# Designing a minibinder for a bacterial PTS EIIB domain

The target is a bacterial PTS EIIB type-4 domain-containing protein.

Target sequence: MEFVVLKGVKDVADIALCRIDSRLIHGQVMTKWVNQSQANRIIVVSDDLANDDFMRSIYLMSAPEGIKVDCFTKRQTIDSFADGRFGAGRVLLLLPDLASMKELVDCGVNVTSIQVGGLGGAPNRKVVFQNITLDDADAAVLDDLSSRGIEIYFQTIPEDAPQGVESILKKYRS

Starting binder sequence: MEEELLEKIKGLSSEEKQELFDELLDLINDYYFNRKETADSPEELKKQKKEFKKLVIKRIVDFFKKIKQ

Predicted starting complex, target first:
Amino acid sequence: MEFVVLKGVKDVADIALCRIDSRLIHGQVMTKWVNQSQANRIIVVSDDLANDDFMRSIYLMSAPEGIKVDCFTKRQTIDSFADGRFGAGRVLLLLPDLASMKELVDCGVNVTSIQVGGLGGAPNRKVVFQNITLDDADAAVLDDLSSRGIEIYFQTIPEDAPQGVESILKKYRS
Amino acid sequence: MEEELLEKIKGLSSEEKQELFDELLDLINDYYFNRKETADSPEELKKQKKEFKKLVIKRIVDFFKKIKQ
């Protein structure tokens, strides 16, 4: 049985925005990004949330009017992308950390750009942009993903100018 | 009991849902992604998650008591 080869829809999007935010869905910041990206669907990627039926249900019911929210494990995300690129809709893909993003990319979830919008502080992390922090593992992930030709930029809200990963990594390593 | 709470949430108005979810998402996000505690073992992690779920359930129950008045 031959598999039907997908048409050459390169980097065009079923993924309207790929955002890293350790706070995931929160407040009016997410409403602004849903509107800016014209997303009508949010996929939250978190093994912890997706594997807790009660908490997952709370997240799904939190969907703003007109927006569908799904909560997937990393495995489910990889499988759903491989099987028809998440299906219909304009997807805002939302992950809590860079390690999860690298795992998805390594497993064939192709993205053309990644927005880093929030990474919370901890003792061994350095502030590099507003309230966004990095550690050595994060910097290595950013190097790796950037070396693959993925555009990476830091932006908290749509009204602010984005900052490219090169300037951010220079600050981290200074 | 968890299923009963989820069904009651479905019956809330859009304004009531927004108020409840503003509280719950902040609480859930702080626990999963900004928490300062770590677990030393799988057993301790399971206990921490169970205790946190009780806190979420209590917040939902308290919300319903508040709007009943």

All structures and binding outcomes here are computational predictions, and none has been measured.

## Trial 1: Leu25Met

Q: Leu25, in the binder's second helix, packs against the target's Ile25, Tyr59 and Ser62. Is Leu25Met predicted to strengthen the binder's hold?

A: No, predicted binding stays roughly where it was. Methionine reaches the same residues, so one long, nonpolar side chain probably substitutes for another. The starting design remains the parent, the best design so far.

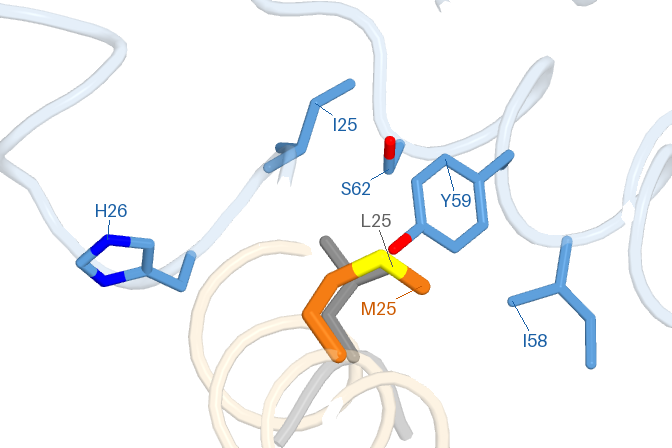
Leu25Met near target Ile25, Tyr59 and Ser62, with the old side chain gray, the new one orange and target residues blue. In every panel, a dashed line is a polar contact in that particular model; the text follows the consensus of the predictions, so the two can differ.

## Trial 2: Leu24Tyr + Leu25Val

Q: In helix 2, binder Leu24 touches target Ile58, while binder Leu25 meets target Ile25, Tyr59 and Ser62. Does the Leu24Tyr + Leu25Val variant gain or lose predicted affinity?

A: It loses predicted affinity and is dropped. Tyr24 still touches Ile58, but Val25 trades leucine's partners for target His26. Valine may be too short, although either change could be responsible.

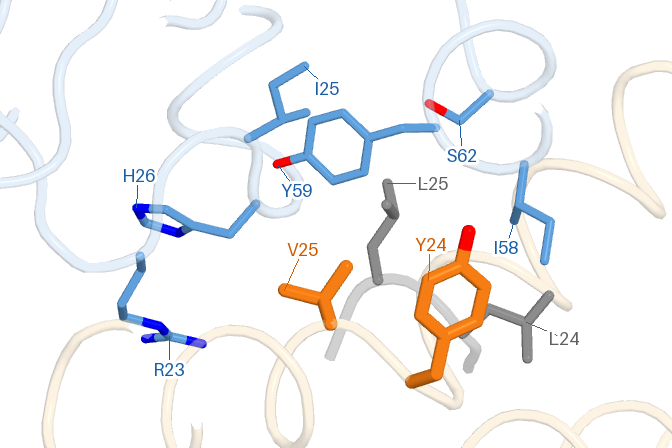
Leu24Tyr + Leu25Val near target His26, Ile58, Tyr59 and Ser62.

## Trial 3: Ile60Tyr

Q: Binder Ile60, in helix 3, rests against target Phe54. Does Ile60Tyr make the modelled association less stable?

A: Yes, the modelled association becomes less stable, so isoleucine stays. Tyr60 finds no lasting target contact, and binder Leu6 also loses Phe54. The larger, polar-tipped ring probably fits poorly beside this hydrophobic patch.

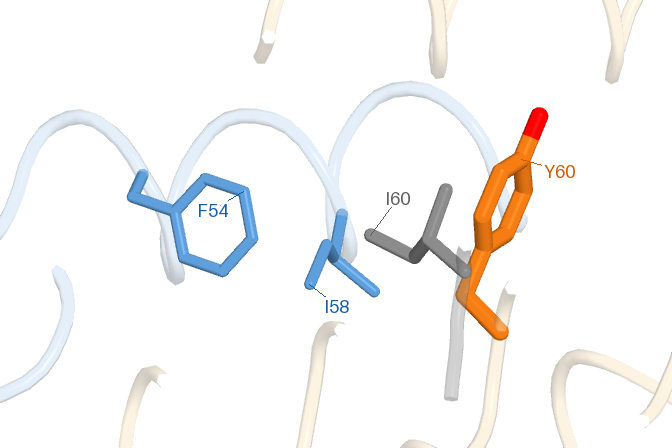
Ile60Tyr near target Phe54 and Ile58.

## Trial 4: Ile28Leu

Q: Binder Ile28, in helix 2, lies against target Met55, Ile58 and Tyr59. Is predicted binding preserved in the Ile28Leu variant?

A: Yes, it is essentially preserved in the prediction, and the parent stands. The binder repositions, and Leu28 retains only Tyr59. A similarly sized hydrophobic group against that ring may be enough.

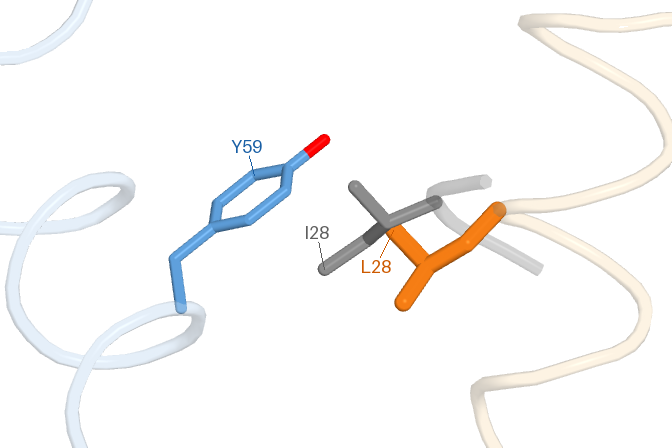
Ile28Leu near target Tyr59, with the old binder overlaid on the new pose.

## Trial 5: Glu2Lys

Q: Binder Glu2, at the start of helix 1, leans on target Phe54. Is Glu2Lys expected to strengthen binding?

A: No, expected binding hardly moves, and the change is not kept. Lys2 also touches Phe54, though binder Lys53 and Ile60 lose it. The contact at position 2 probably depends on the side chain's carbon stem more than its charge.

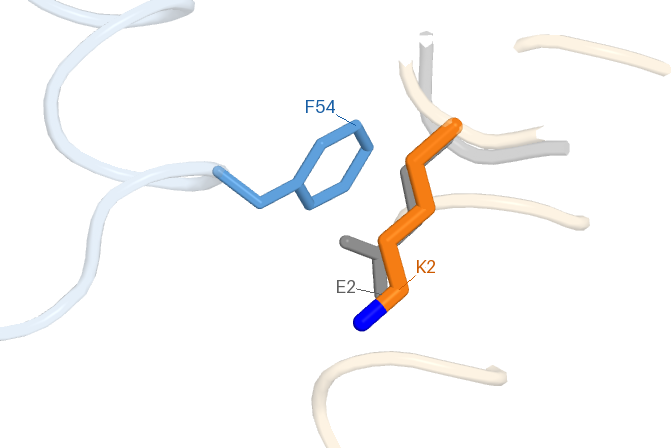
Glu2Lys beside target Phe54.

## Trial 6: Glu2Met + Val56Trp

Q: Binder Glu2 touches target Phe54, and binder Val56, in helix 3, touches target Met55. Does Glu2Met + Val56Trp gain or lose computed affinity?

A: It loses a great deal of computed affinity and is discarded. Met2 keeps Phe54, and Trp56 meets both Phe54 and Met55, but the binder shifts and its Lys53 and Ile57 come away from Phe54. Crowding by tryptophan is plausible, though this pair does not isolate it.

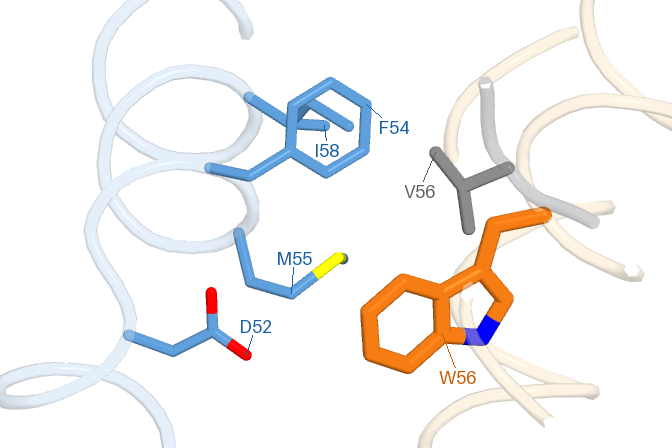
Val56Trp near target Asp52, Phe54, Met55 and Ile58.

## Trial 7: Lys49Phe

Q: Binder Lys49, in helix 3, forms a salt bridge with target Asp48. Does Lys49Phe make the predicted association less stable?

A: No, the predicted association becomes far more stable, and this variant is the new parent. Phe49 nestles against target Asp48, Leu49, Asp52 and Met55, while binder Tyr32 gains contact with target Leu24. Covering this partly hydrophobic surface with a ring is probably worth more than a salt bridge, which competes with water.

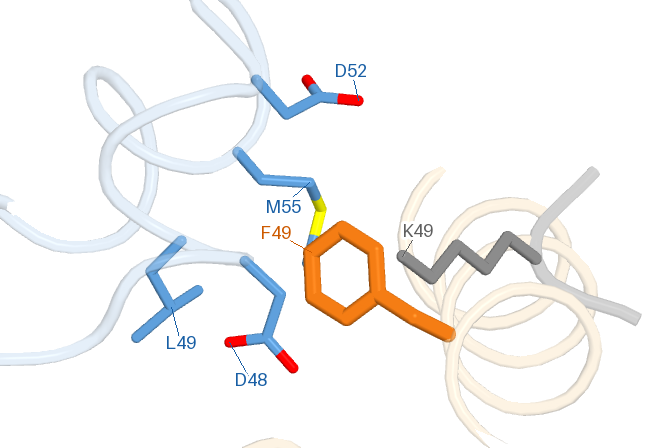
Lys49Phe among target Asp48, Leu49, Asp52 and Met55.

## Trial 8: Phe33His + Glu37Ala

Q: In the new parent, Phe33 of helix 2 rests on target Arg23, and Glu37, in the following loop, grazes target Arg125. Is modelled binding preserved with Phe33His + Glu37Ala?

A: Modelled binding is preserved and improved, so both changes join Phe49 in the parent. His33 touches target Arg23 and Gly120 and hydrogen bonds to target Ser22, including a backbone-to-backbone bond. Ala37 only brushes target Asp97. A polar ring may suit these loops, but removing an acid near Asp97 could also help, so the credit cannot be assigned.

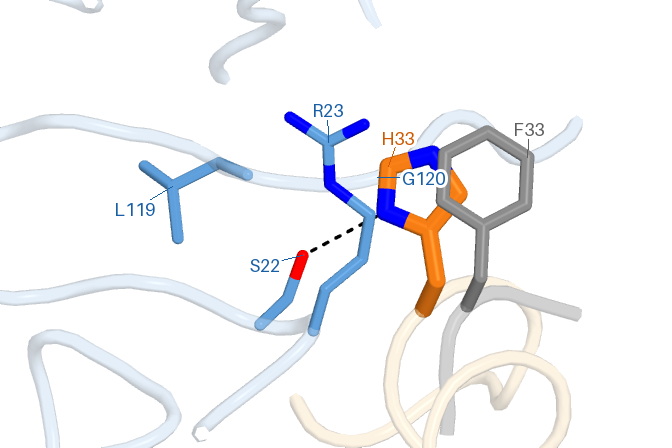
Phe33His near target Ser22, Arg23, Leu119 and Gly120.

## Trial 9: Asn29Ala

Q: Binder Asn29, in helix 2, touches target Arg23 and hydrogen bonds to the backbone of target Ile25. Is Asn29Ala predicted to tighten binding?

A: No, predicted binding is about the same, and asparagine stays. Ala29 keeps Arg23 but gives up the hydrogen bond. That bond may contribute little, or alanine's preference for helices may offset its loss.

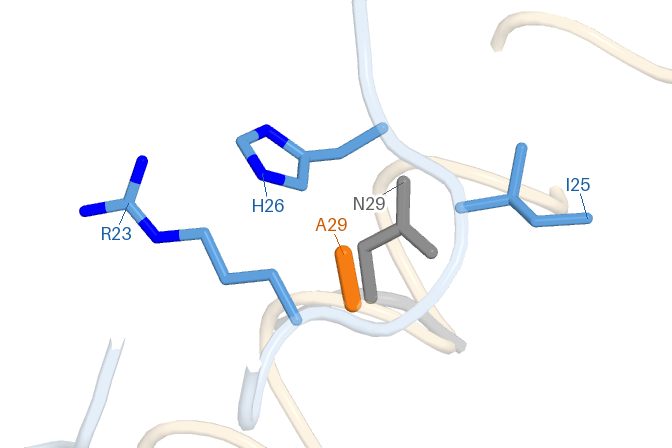
Asn29Ala near target Arg23, Ile25 and His26.

## Trial 10: Ile28Ser

Q: In the current parent, Ile28 packs against target Tyr59. Does the Ile28Ser variant gain or lose expected affinity?

A: Expected affinity falls sharply, and the change is rejected. Ser28 touches target Arg23 and hydrogen bonds to the backbone of target Ser22, but leaves Tyr59. Binder Leu24 and Leu25 also lose their grip on target Ile58, Tyr59 and Ser62. Since leucine is tolerated here, hydrophobic bulk seems to be what seats helix 2.

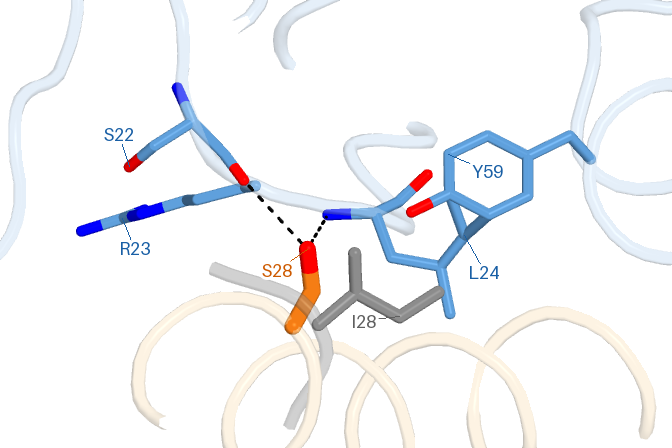
Ile28Ser near target Ser22, Arg23 and Tyr59, with the old binder overlaid on the new pose.

## Trial 11: Ile9Met + Leu25Thr

Q: Binder Ile9, in helix 1, contacts target Met61, and binder Leu25 contacts target Tyr59 and Ser62. Does Ile9Met + Leu25Thr destabilize the modelled association?

A: Yes, the modelled association becomes much less stable, and neither change is kept. Met9 adds target Ile58, which binder Leu6 and Leu24 lose. Thr25, like valine earlier, touches only target His26. Short, branched side chains may fail to reach Tyr59 and Ser62, but both appear only alongside another change.

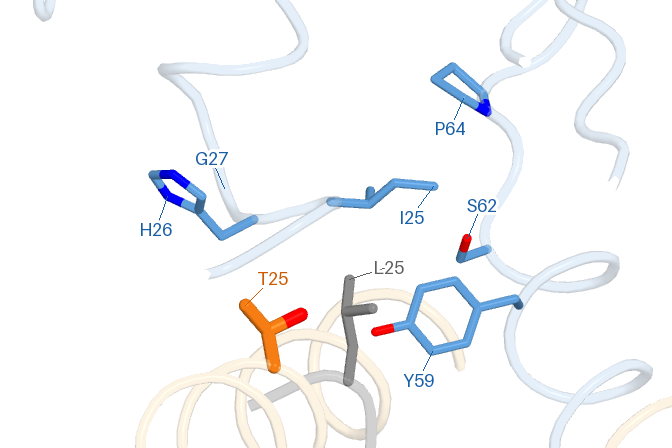
Leu25Thr near target His26, Tyr59 and Ser62.

## Trial 12: Tyr32Leu + Phe49Gln

Q: Binder Tyr32, in helix 2, packs against target Leu24 and Leu49 and hydrogen bonds to target Ser46 and Asp48. Binder Phe49 covers target Asp48, Leu49, Asp52 and Met55. Is predicted binding preserved with Tyr32Leu + Phe49Gln?

A: No, predicted binding is reduced, so both rings stay. The binder moves, with Leu32 touching target Met55 and Gln49 only skimming Asp52. Lost aromatic packing and hydrogen bonds are likely causes, though each change's share is unknown.

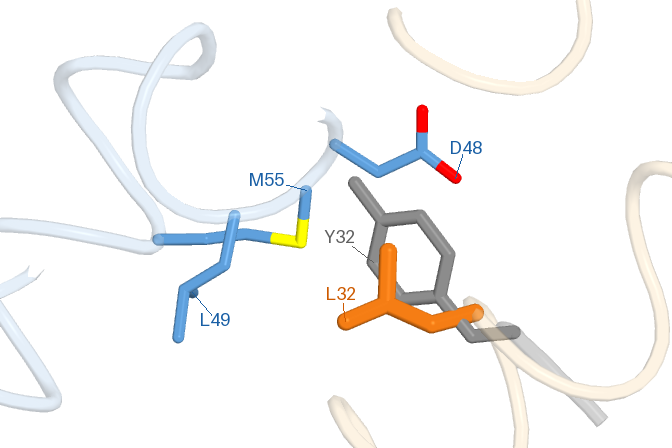
Tyr32Leu near target Asp48, Leu49 and Met55, with the old binder overlaid on the new pose.

## Trial 13: Asp30Glu

Q: Binder Asp30, in helix 2, has no persistent contact with the target. Is Asp30Glu computed to strengthen binding?

A: No, computed binding stays about level, and the parent stands. Glu30 also fails to engage the target, so lengthening this acid probably leaves the interface undisturbed.

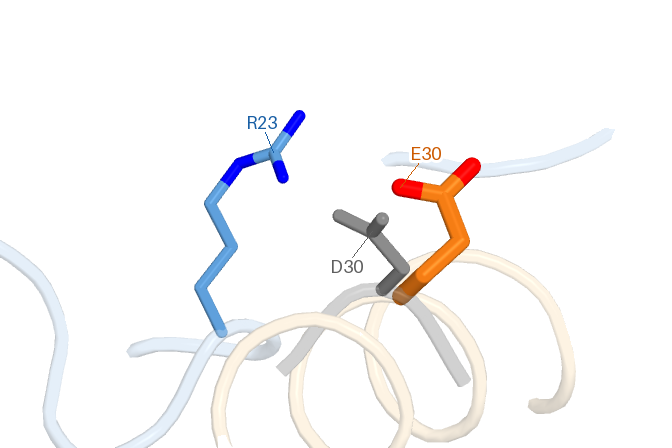
Asp30Glu shown with target Arg23.

## Trial 14: Leu6Lys

Q: Binder Leu6, in helix 1, sits against target Phe54, Ser57 and Ile58. Does Leu6Lys gain or lose predicted affinity?

A: Neither; predicted affinity is roughly unchanged, and leucine is retained. Lys6 keeps only Phe54. Its carbon chain may cover the ring while its charge stays in water, which suggests the other contacts matter little.

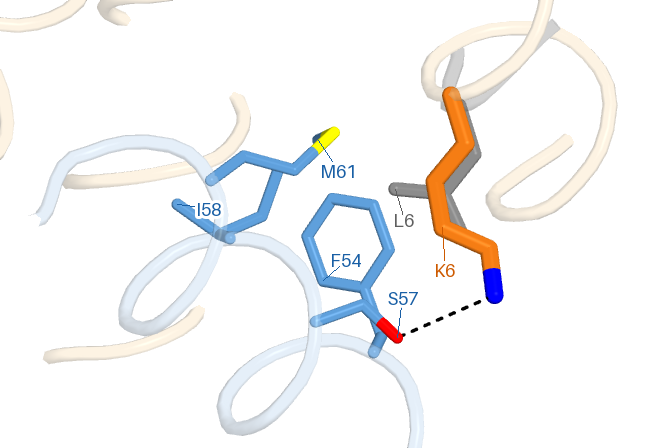
Leu6Lys near target Phe54, Ser57, Ile58 and Met61.

## Trial 15: Glu2Gln + Val56Ile

Q: Binder Glu2 touches target Phe54 and lies near the like-charged target Asp52, while binder Val56 touches target Met55. Does Glu2Gln + Val56Ile make the expected association less stable?

A: No, expected stability is about the same, and the pair is not adopted. Gln2 keeps Phe54 without the charge repulsion, and Ile56 keeps Met55. Both changes seem easily accommodated, unless their effects cancel.

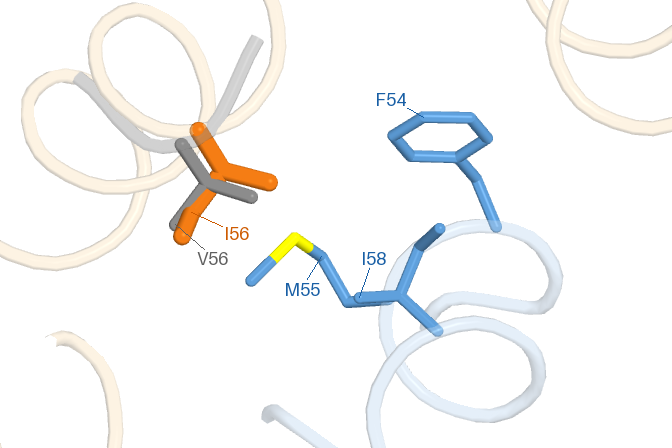
Val56Ile near target Phe54, Met55 and Ile58.

## Trial 16: Tyr32Arg

Q: Binder Tyr32 lies against target Leu24 and Leu49, with hydrogen bonds to target Ser46 and Asp48. Is modelled binding preserved in the Tyr32Arg variant?

A: No, modelled binding is greatly reduced, and tyrosine stays. Arg32 touches target Ser22 and Arg23 instead of pairing with Asp48. The binder shifts, pulling its Leu24 and Leu25 off target Ile58, Tyr59 and Ser62. Tyrosine probably anchors the pose by offering a ring to the leucines and a hydroxyl to the polar residues.

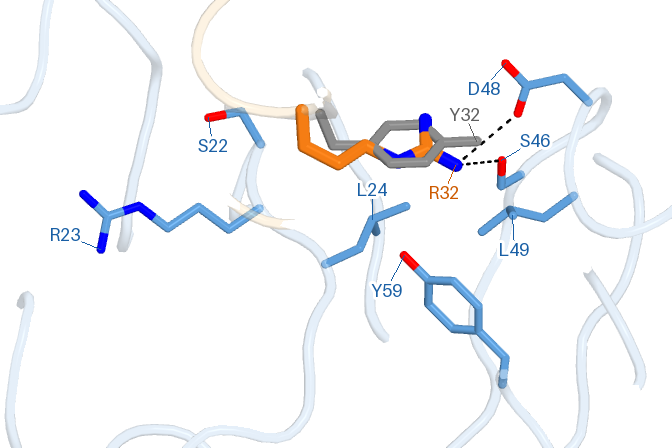
Tyr32Arg near target Ser22, Arg23, Leu24, Ser46, Asp48 and Leu49.

## Trial 17: Ile9Tyr

Q: Binder Ile9 rests on target Met61. Is Ile9Tyr predicted to strengthen the binder's hold?

A: No, predicted binding gets weaker, and the change is dropped. Tyr9 keeps Met61, adds target Ile58 and hydrogen bonds to target Ser62. However, binder Phe21 loses Met61 and binder Leu24 loses Ile58. The longer side chain may displace its neighbors, as methionine may have done here too.

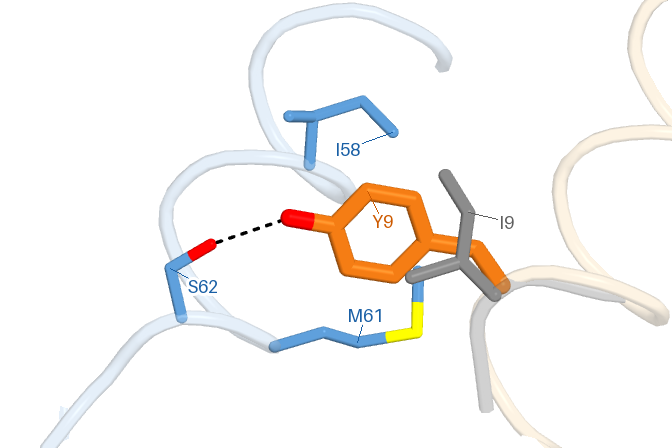
Ile9Tyr near target Ile58, Met61 and Ser62, with the old binder overlaid on the new pose.

## The resulting design

The best design carries Phe33His + Glu37Ala + Lys49Phe. It is predicted to bind far better than the start, with a confidently modelled interface.

Final binder sequence: MEEELLEKIKGLSSEEKQELFDELLDLINDYYHNRKATADSPEELKKQFKEFKKLVIKRIVDFFKKIKQ

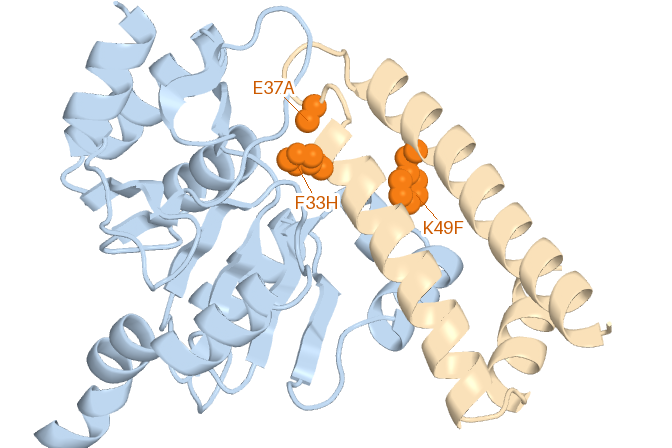
The final complex, with the target pale blue, the binder pale orange and side chains that differ from the start as orange spheres.

## What this target wants

The predictions favor hydrophobic coverage of the target's helical surface from Phe54 to Ser62. Binder position 28 needs a side chain such as isoleucine or leucine against Tyr59, and position 25 suits leucine or methionine. Isoleucine is preferred to tyrosine at 9 and 60, while valine or isoleucine fits at 56.

Around target Asp48 and Leu49, the predictions favor aromatic rings: phenylalanine at binder position 49 and tyrosine at 32. Nearby, binder Arg35 forms salt bridges with target Asp48 and Asp97, though its contribution is untested. His33, beside target Ser22, is favored together with Ala37. Positions 2, 6, 29 and 30 tolerate the single changes tried.

The models argue against serine at 28, arginine at 32 and tyrosine at 9 or 60. Less certainly, because the evidence comes from paired changes, they disfavor short, branched residues at 25 and tryptophan at 56. Above all, avoid new contacts that come at the cost of the binder's existing packing against target Phe54, Ile58 and Tyr59.